Student: The target is a hydrogenase maturation protease from Actinomycetes, possibly a single domain of it.

Target sequence: MKILVAGVGNVFLSDDGFGVAVVKRLADADLPDDVTVADFGIRGIHLAYELTGGAYDSVILVDAVSRHSPPGTLYVLKPLTSGCAASFVDAHDMTPEMVLALAGTLGGETGRVLLVGCEPADISPGMELSAPVAEAVDAAAELVLELIDQQIATALAPASHEEEPAW

Starting minibinder: SNFDEELKLLRRNFIRFHRDGGKLYPFVFKPAPQLGDAFIAILQVYKQNGFNYDEELARKVLKYYGLSDKQIDRIVKVLKEAVAEVQ

The two are predicted to dock like this:
């Protein structure tokens, strides 16, 4: 089971550096050999190409996400990958959904993708996380570790019964 | 040199980014991938700042991505020239 944990965002836009902060925190953790933790920063196109390489069975993206909750709120989301077409790329507006759409256009598979998001307070130019977002970094890192364990457990489960009912 | 060619691309892409209203097309920086990362971060800050260039912040971005002081001085000179061309 090969898992990519990708931190994304611009560390010079305050809370938009959340994903990078989380993966830096995870760099100090003991991780299974099949888990890659990487800082992709603002490199959405490079991340899309990385996803098309077929090297990973599962991907966890870590990024700032506004869903109009209180700042520092953590989310676990499944980004939508079907029905999107990337006709051109605006690299600084490249959302996780657009990265996945580009990877699909390049012929990659984008299944088993989770997004760990954090509600930002401030995305103006600056290098510091706001207090509520900074306080969420450790909890986000633990959440990512829990998701890694769940992905590994699911891969080891017998596929012989009831993986899911037909509807 | 390869760095001189990268500076020409950087200037061209900055001017294009401004004139296209903050759109960035795919490009490759083969000899110095950290320059490509720093440049995209600088463009994002530039757009978020209302298309106002902040040289001191650009220097911080370049240093964060590991550019040397000599490289930073040359890059910032090129960015200043590009800004002057689009103002």
């Amino acid at each position: 089971m090969k898992i990519l944990v990708a931190g994304v965002g611009n560390v010079f836009l305050s809370d938009d550096g959340f994903g990078v902060a989380v993966v830096k925190r995870l760099a100090d953790a003991d991780l299974p050999d099949d888990v890659t933790v990487a800082d992709f920063g603002i490199r959405g196109i490079h991340l899309a190409y990385e996803l098309t390489g077929g090297a990973y069975d599962s991907v966890i993206l870590v990024d700032a996400v506004s869903r109009h909750s209180p700042p520092g709120t953590l989310y676990v989301l499944k980004p939508l990958t079907s029905g999107c077409a990337a006709s051109f790329v605006d690299a600084h507006d490249m959302t996780p959904e657009m990265v996945l759409a580009l990877a699909g256009t390049l012929g990659g598979e984008t299944g088993r993708v989770l997004l760990v998001g954090c509600e930002p307070a401030d995305i103006s130019p600056g290098m510091e996380l706001s207090a509520p977002v900074a306080e969420a970094v450790d909890a986000a890192a633990e959440l990512v570790l829990e998701l890694i364990d769940q992905q590994i457990a699911t891969a080891l489960a017998p596929a012989s019964h009831e993986e899911e009912p037909a509807w | 040199s390869n760095f001189d060619e990268e500076l020409k691309l950087l200037r061209r892409n900055f001017i294009r980014f401004h004139r296209d209203g903050g759109k960035l097309y795919p490009f490759v920086f083969k000899p110095a991938p950290q320059l490509g990362d720093a440049f995209i971060a600088i463009l994002q800050v530039y757009k978020q700042n209302g298309f106002n260039y902040d040289e001191e912040l650009a220097r911080k971005v370049l240093k964060y991505y590991g550019l040397s002081d000599k490289q930073i001085d040359r890059i910032v000179k090129v960015l200043k020239e590009a800004v002057a061309e689009v103002q």

Tutor: All the structures and binding changes here are computational predictions, not experimental observations.

Student: The first variant changes the binder with F to D at position 17, K to R at position 23 and A to D at position 41. F17 has no lasting target contact, K23 grazes the target's D90, and A41, in helix 2, makes a backbone hydrogen bond to the target's N10. What happens?

Tutor: It is a predicted loss, and the starting design remains the incumbent. The binder cannot be placed reliably. Burying a charge at position 41 could be costly, but the other replacements may share the blame.

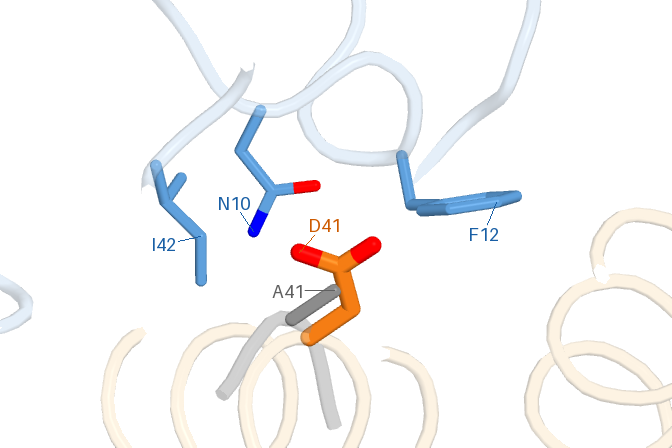
A to D at position 41 near target N10, F12 and I42, with the old side chain gray, the new one orange and target residues blue. Dashes in these pictures mark polar contacts in a single prediction; a bond that most other predictions lack is treated as absent in the text.

Student: What about Q to M at position 44 and N to M at position 49? Q44 hydrogen-bonds to target N10 and rests against I42, while N49 meets target P125.

Tutor: The pair is predicted to be harmful and is dropped. No dependable complex emerges. Methionine cannot reproduce the amide's hydrogen bond to N10, which may explain part of the loss.

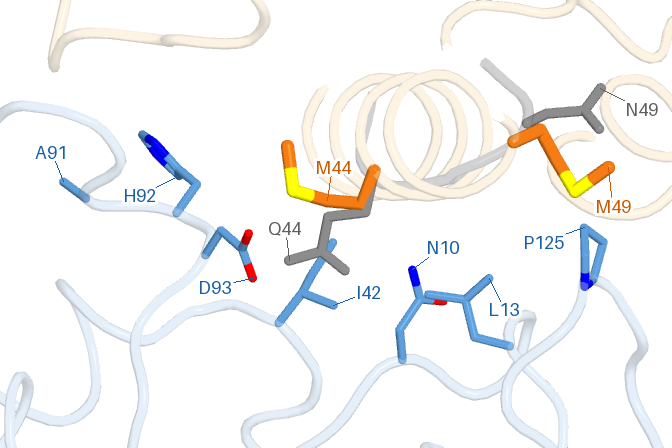
Q to M at position 44 and N to M at position 49, with target N10, I42, H92 and P125 among their neighbours.

Student: And V to A at position 61, in helix 3? The valine sits against the target's F12.

Tutor: That brings a large predicted gain and becomes the incumbent. Alanine still touches F12, and the binder's L57 now reaches target M127. The smaller side chain probably lets helix 3 settle closer to the target.

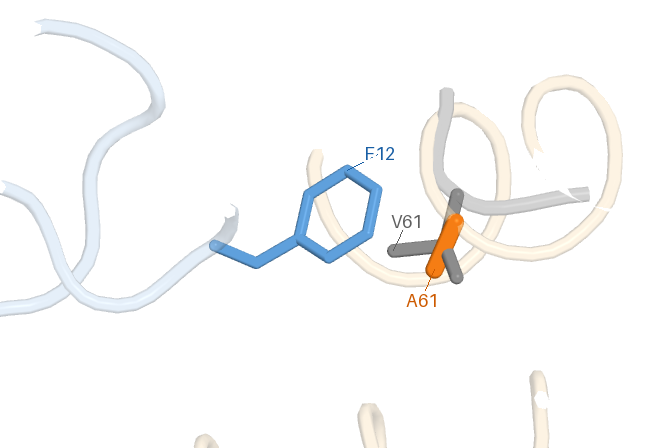
V to A at position 61 beside target F12.

Student: Next is A to L at position 41. In the incumbent, this alanine touches target F12 as well as bonding to N10 through its backbone.

Tutor: This variant is predicted to bind far more weakly, so alanine stays. The binding arrangement becomes uncertain. Leucine probably needs more room than exists where the backbone approaches N10 so closely.

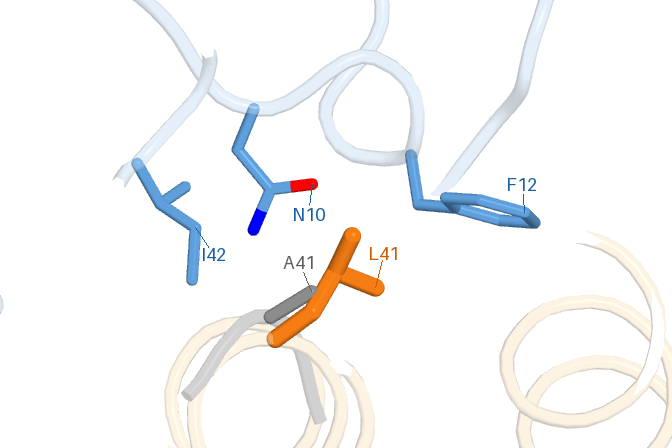
A to L at position 41 among target N10, F12 and I42.

Student: How do P to Y at position 31, in a loop, and F to L at position 39, in helix 2, fare? Neither original residue keeps a contact with the target.

Tutor: Together they are predicted to be helpful, and both are carried forward. The new residues also stay clear of the target, so contacts don't explain the gain. An effect on the binder's own fold is possible.

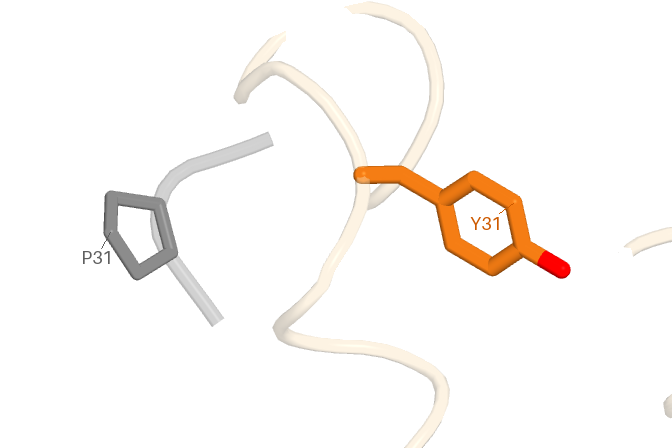
P to Y at position 31, with the old binder overlaid on the new pose and no target residue near enough to draw.

Student: Now take I to T at position 40, D to N at position 54 and L to F at position 67. I40 lies against target I42, while the loop residues D54 and L67 have no persistent target partner.

Tutor: The variant is predicted to bind more tightly and takes over as incumbent. T40 keeps the I42 contact, N54 brushes target P125, and F67 remains off the interface. Threonine preserves isoleucine's branching in a smaller, more polar form, but no single replacement can be credited.

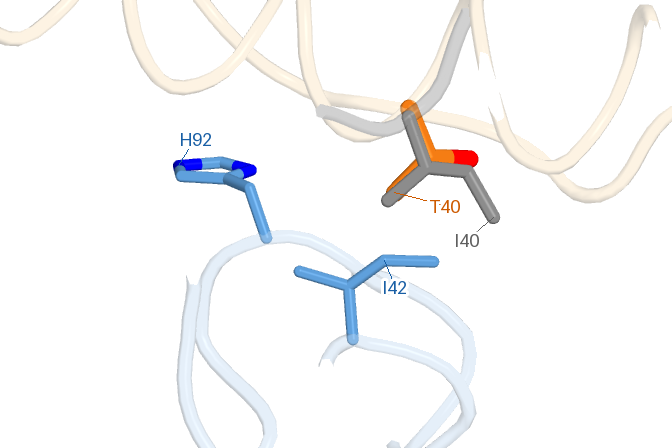
I to T at position 40 near target I42 and H92.

Student: What follows from L to M at position 24 and Q to W at position 44? L24, in a loop, touches target A91. Q44 now lies against target H92 while bonding to N10.

Tutor: A large predicted loss follows, and neither is kept. Both new residues contact H92, but the A91 contact and the hydrogen bond from position 44 to N10 are gone. As with methionine earlier, a larger hydrophobic surface may be a poor substitute for glutamine's amide.

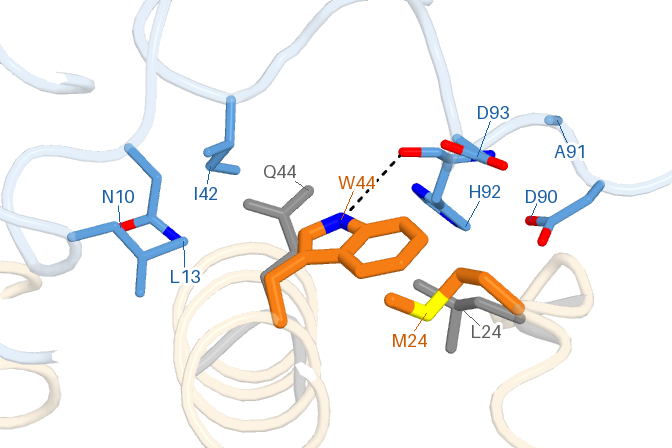
Q to W at position 44 and L to M at position 24, near target N10, A91 and H92.

Student: Consider A to S at position 41 with K to Q at position 47. A41 has its N10 bond and F12 contact, and K47 both hydrogen-bonds to target H92 and leans on it.

Tutor: The pair is predicted to be harmless, with no clear gain, so the incumbent stands. Both hydrogen bonds survive. The packing of position 41 against F12 and of position 47 against H92 fades, while binder L24 picks up H92. Serine seems small enough to fit, and position 47 apparently can do without a positive charge.

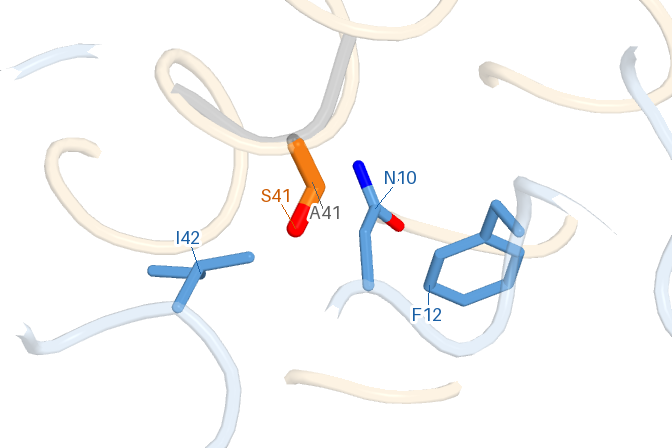
A to S at position 41 alongside target N10, F12 and I42.

Student: What does T to N at position 40 do by itself? The threonine's partner is target I42.

Tutor: It is predicted to be very harmful, and threonine stays. N40 still touches I42, binder L24 gains H92, and binder Y64 gains a hydrogen bond to target D39, so the contacts alone don't account for it. Isoleucine and threonine both offer a branched side chain with a methyl group, which may suit the nonpolar I42 better than an amide does.

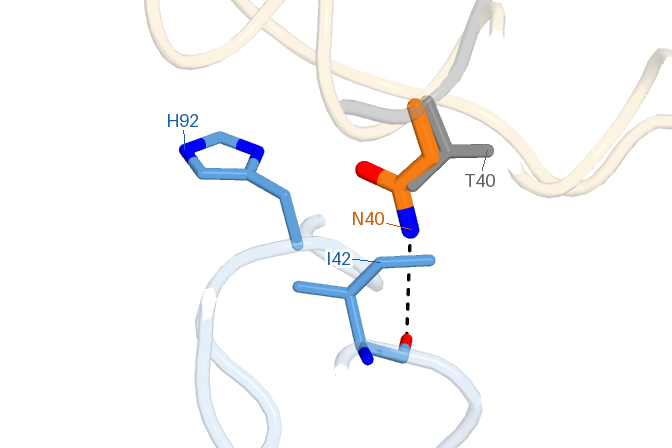
T to N at position 40, with target I42 and H92.

Student: Then there is L to H at position 24 with Q to M at position 48. L24 meets target A91, and Q48 lies across target L13 and I123.

Tutor: Predicted binding is much weaker, so both are discarded. H24 leaves A91 and only skims target V89, while M48 holds L13 but loses I123. Binder Y25 gains H92. Either lost contact could matter, and hydrophobic neighbours evidently don't guarantee that methionine fits better.

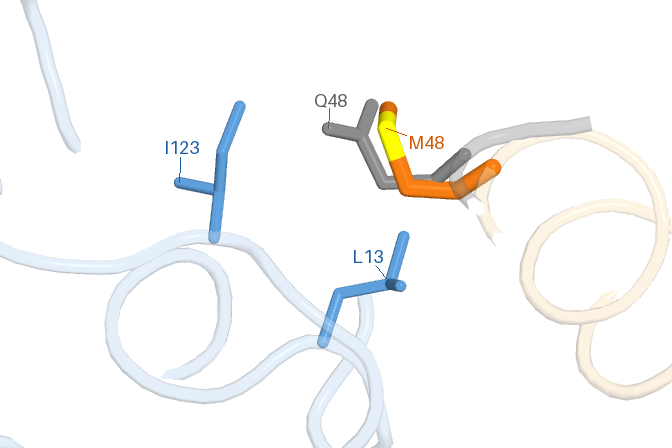
Q to M at position 48 next to target L13 and I123.

Student: How about A to F at position 61, where alanine touches the target's F12?

Tutor: The predicted loss is large, and A61 is retained. The binder no longer has a well-defined placement. Two aromatic rings can pair favorably, but even valine does worse than alanine here, suggesting too little space for a ring.

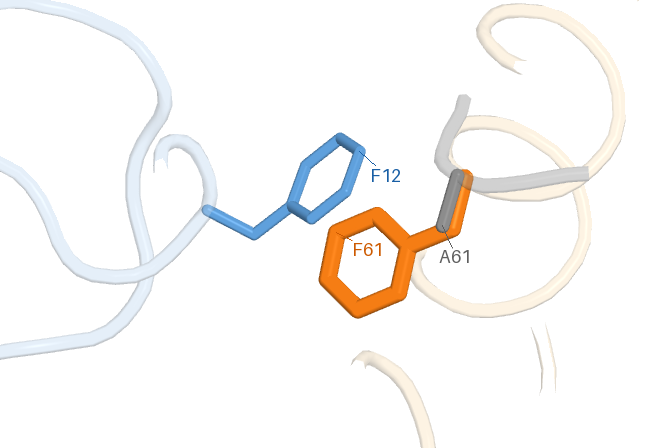
A to F at position 61 facing target F12.

Student: Another variant combines T to I at position 40, A to R at position 61 and K to E at position 77. T40 touches target I42, A61 touches F12, and K77, in helix 4, has no regular target contact.

Tutor: It is predicted to bind far more weakly and is set aside, with no trustworthy structure for the complex. Isoleucine occupies position 40 in earlier incumbents, so the long, charged arginine beside F12 is the likelier cause, though it isn't isolated.

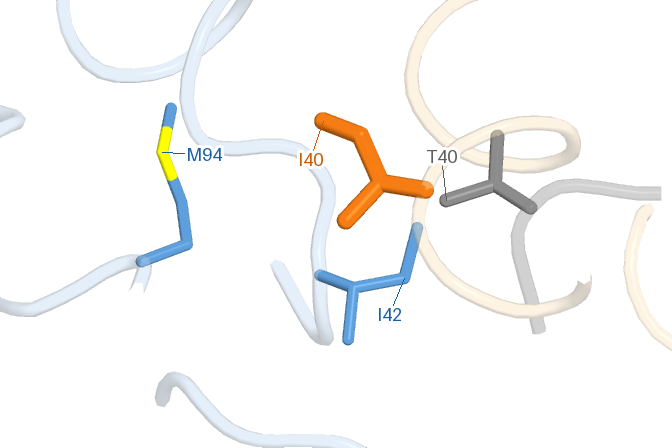
T to I at position 40 near target I42 and M94.

Student: What about L to S at position 24, L to F at position 57 and Y to H at position 65? L24 contacts target A91, L57 in helix 3 spans target P125 and M127, and Y65 lightly touches target F12 and I42.

Tutor: These are predicted to be strongly harmful, leaving the incumbent unchanged. How the variant would dock is unclear. Serine removes nonpolar surface and phenylalanine may crowd the P125 loop, but the effects cannot be separated.

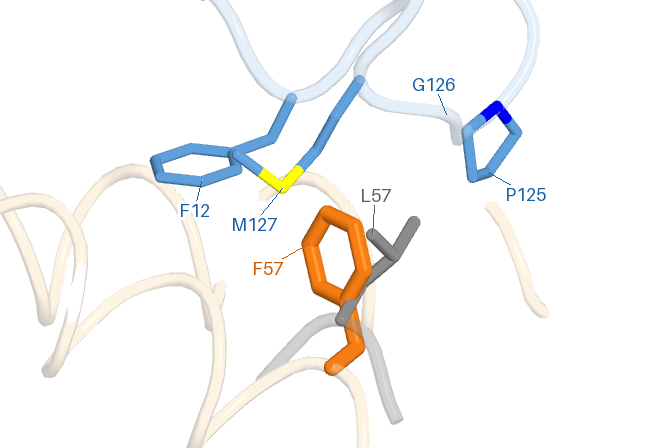
L to F at position 57, with target F12, P125, G126 and M127.

Student: Suppose we make V to A at position 45, K to L at position 47 and A to L at position 61. V45 nestles among target F12, L13 and P125, K47 bonds to and rests on H92, and A61 meets F12.

Tutor: The result is a large predicted loss, so none is adopted. No convincing bound arrangement appears. Each replacement has a plausible cost: A45 could leave a hydrophobic gap, L47 has no side-chain group to bond with H92, and L61 adds bulk where small seems best.

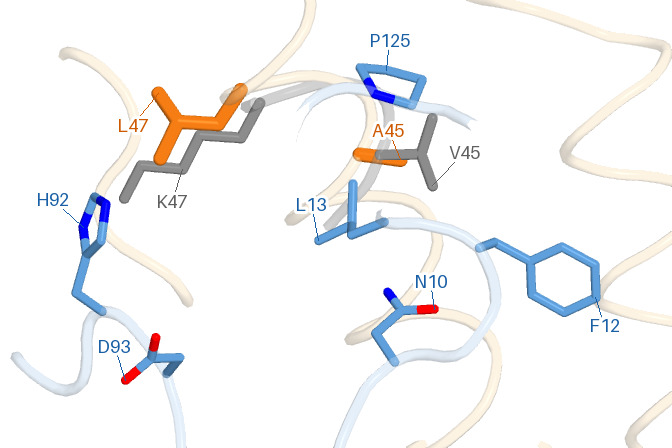
V to A at position 45 and K to L at position 47, near target F12, L13, H92 and P125.

Student: And Q to R at position 48 with N to D at position 54? Q48 contacts target L13 and I123, and N54 just reaches P125.

Tutor: This variant is predicted to bind more weakly and isn't kept. R48 retains both partners, while D54 loses touch with P125. Binder L24 and T40 gain H92, and L57 gains F12. Added contacts don't ensure improvement, perhaps because both new charges sit near nonpolar target residues.

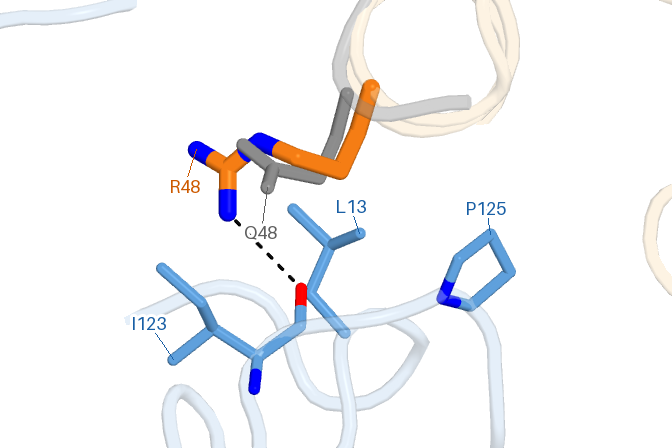
Q to R at position 48 near target L13, I123 and P125.

Student: What comes of N to H at position 49 and L to V at position 57? Both original residues touch target P125, and L57 also reaches M127.

Tutor: They give a large predicted loss, and the incumbent holds. Both keep P125, but V57 loses M127. New contacts from binder L24, Y25 and Q44 to target H92, V89 and I42, respectively, don't compensate. Valine may simply be too short, although histidine could contribute.

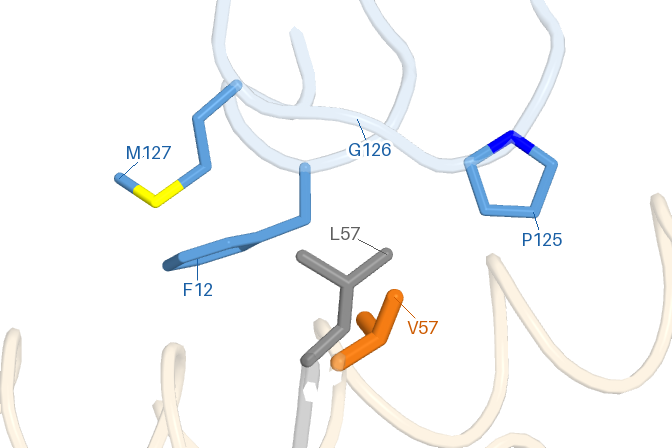
L to V at position 57 beside target F12, P125, G126 and M127.

Student: How about L to Q at position 57 and K to A at position 60? L57 covers target P125 and M127, and K60 also lies along M127.

Tutor: The combination is predicted to be very harmful and is rejected. Q57 only grazes P125, and A60 makes faint contact with F12 and M127. The bond from binder A41 to N10 and the contact from N49 to P125 vanish too. Removing nonpolar surface here, including lysine's carbon chain, probably loosens helix 2 as well as helix 3.

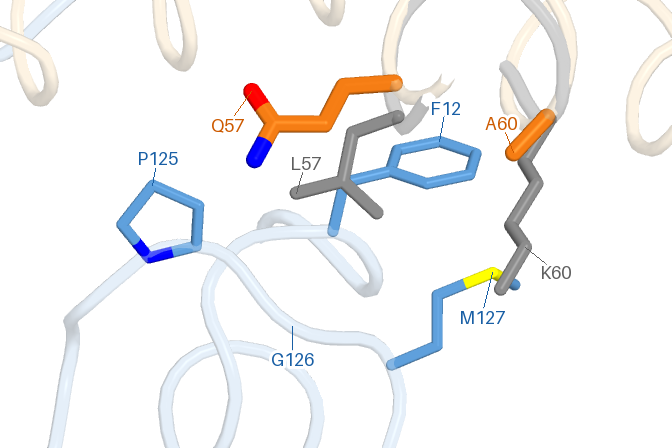
L to Q at position 57 and K to A at position 60, near target F12, P125, G126 and M127.

Student: Which design is best overall?

Tutor: The incumbent carrying Y31, L39, T40, N54, A61 and F67. It is a large predicted gain over the start, with a confidently modelled interface.

Final sequence: SNFDEELKLLRRNFIRFHRDGGKLYPFVFKYAPQLGDALTAILQVYKQNGFNYNEELARKALKYYGFSDKQIDRIVKVLKEAVAEVQ

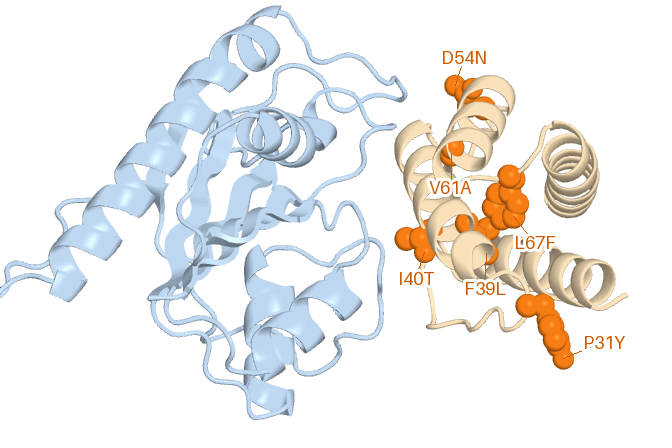
The final complex, with the target pale blue, the binder pale orange and side chains that differ from the start as orange spheres.

Student: So what does this target want from a binder?

Tutor: The predictions favor a close fit of helices 2 and 3 against the target's loops. Around target F12, they favor small residues at binder positions 41 and 61, with V45 and Y64 supplying hydrophobic contact. Position 40 suits a branched side chain such as threonine against target I42, rather than asparagine. Those preferences at 40, 41 and 61 have the firmest support, from single replacements.

Evidence from combined replacements favors glutamine at 44 for target N10, a hydrogen-bonding side chain at 47 for H92, and an uncharged Q48 across L13 and I123. It also supports keeping leucine at 24 against target A91, and N49, L57 and K60 along P125 and M127. The predictions argue against bulk or charge beside F12, giving up the bonds to N10, and shortening or adding polarity to the side chains that cover M127.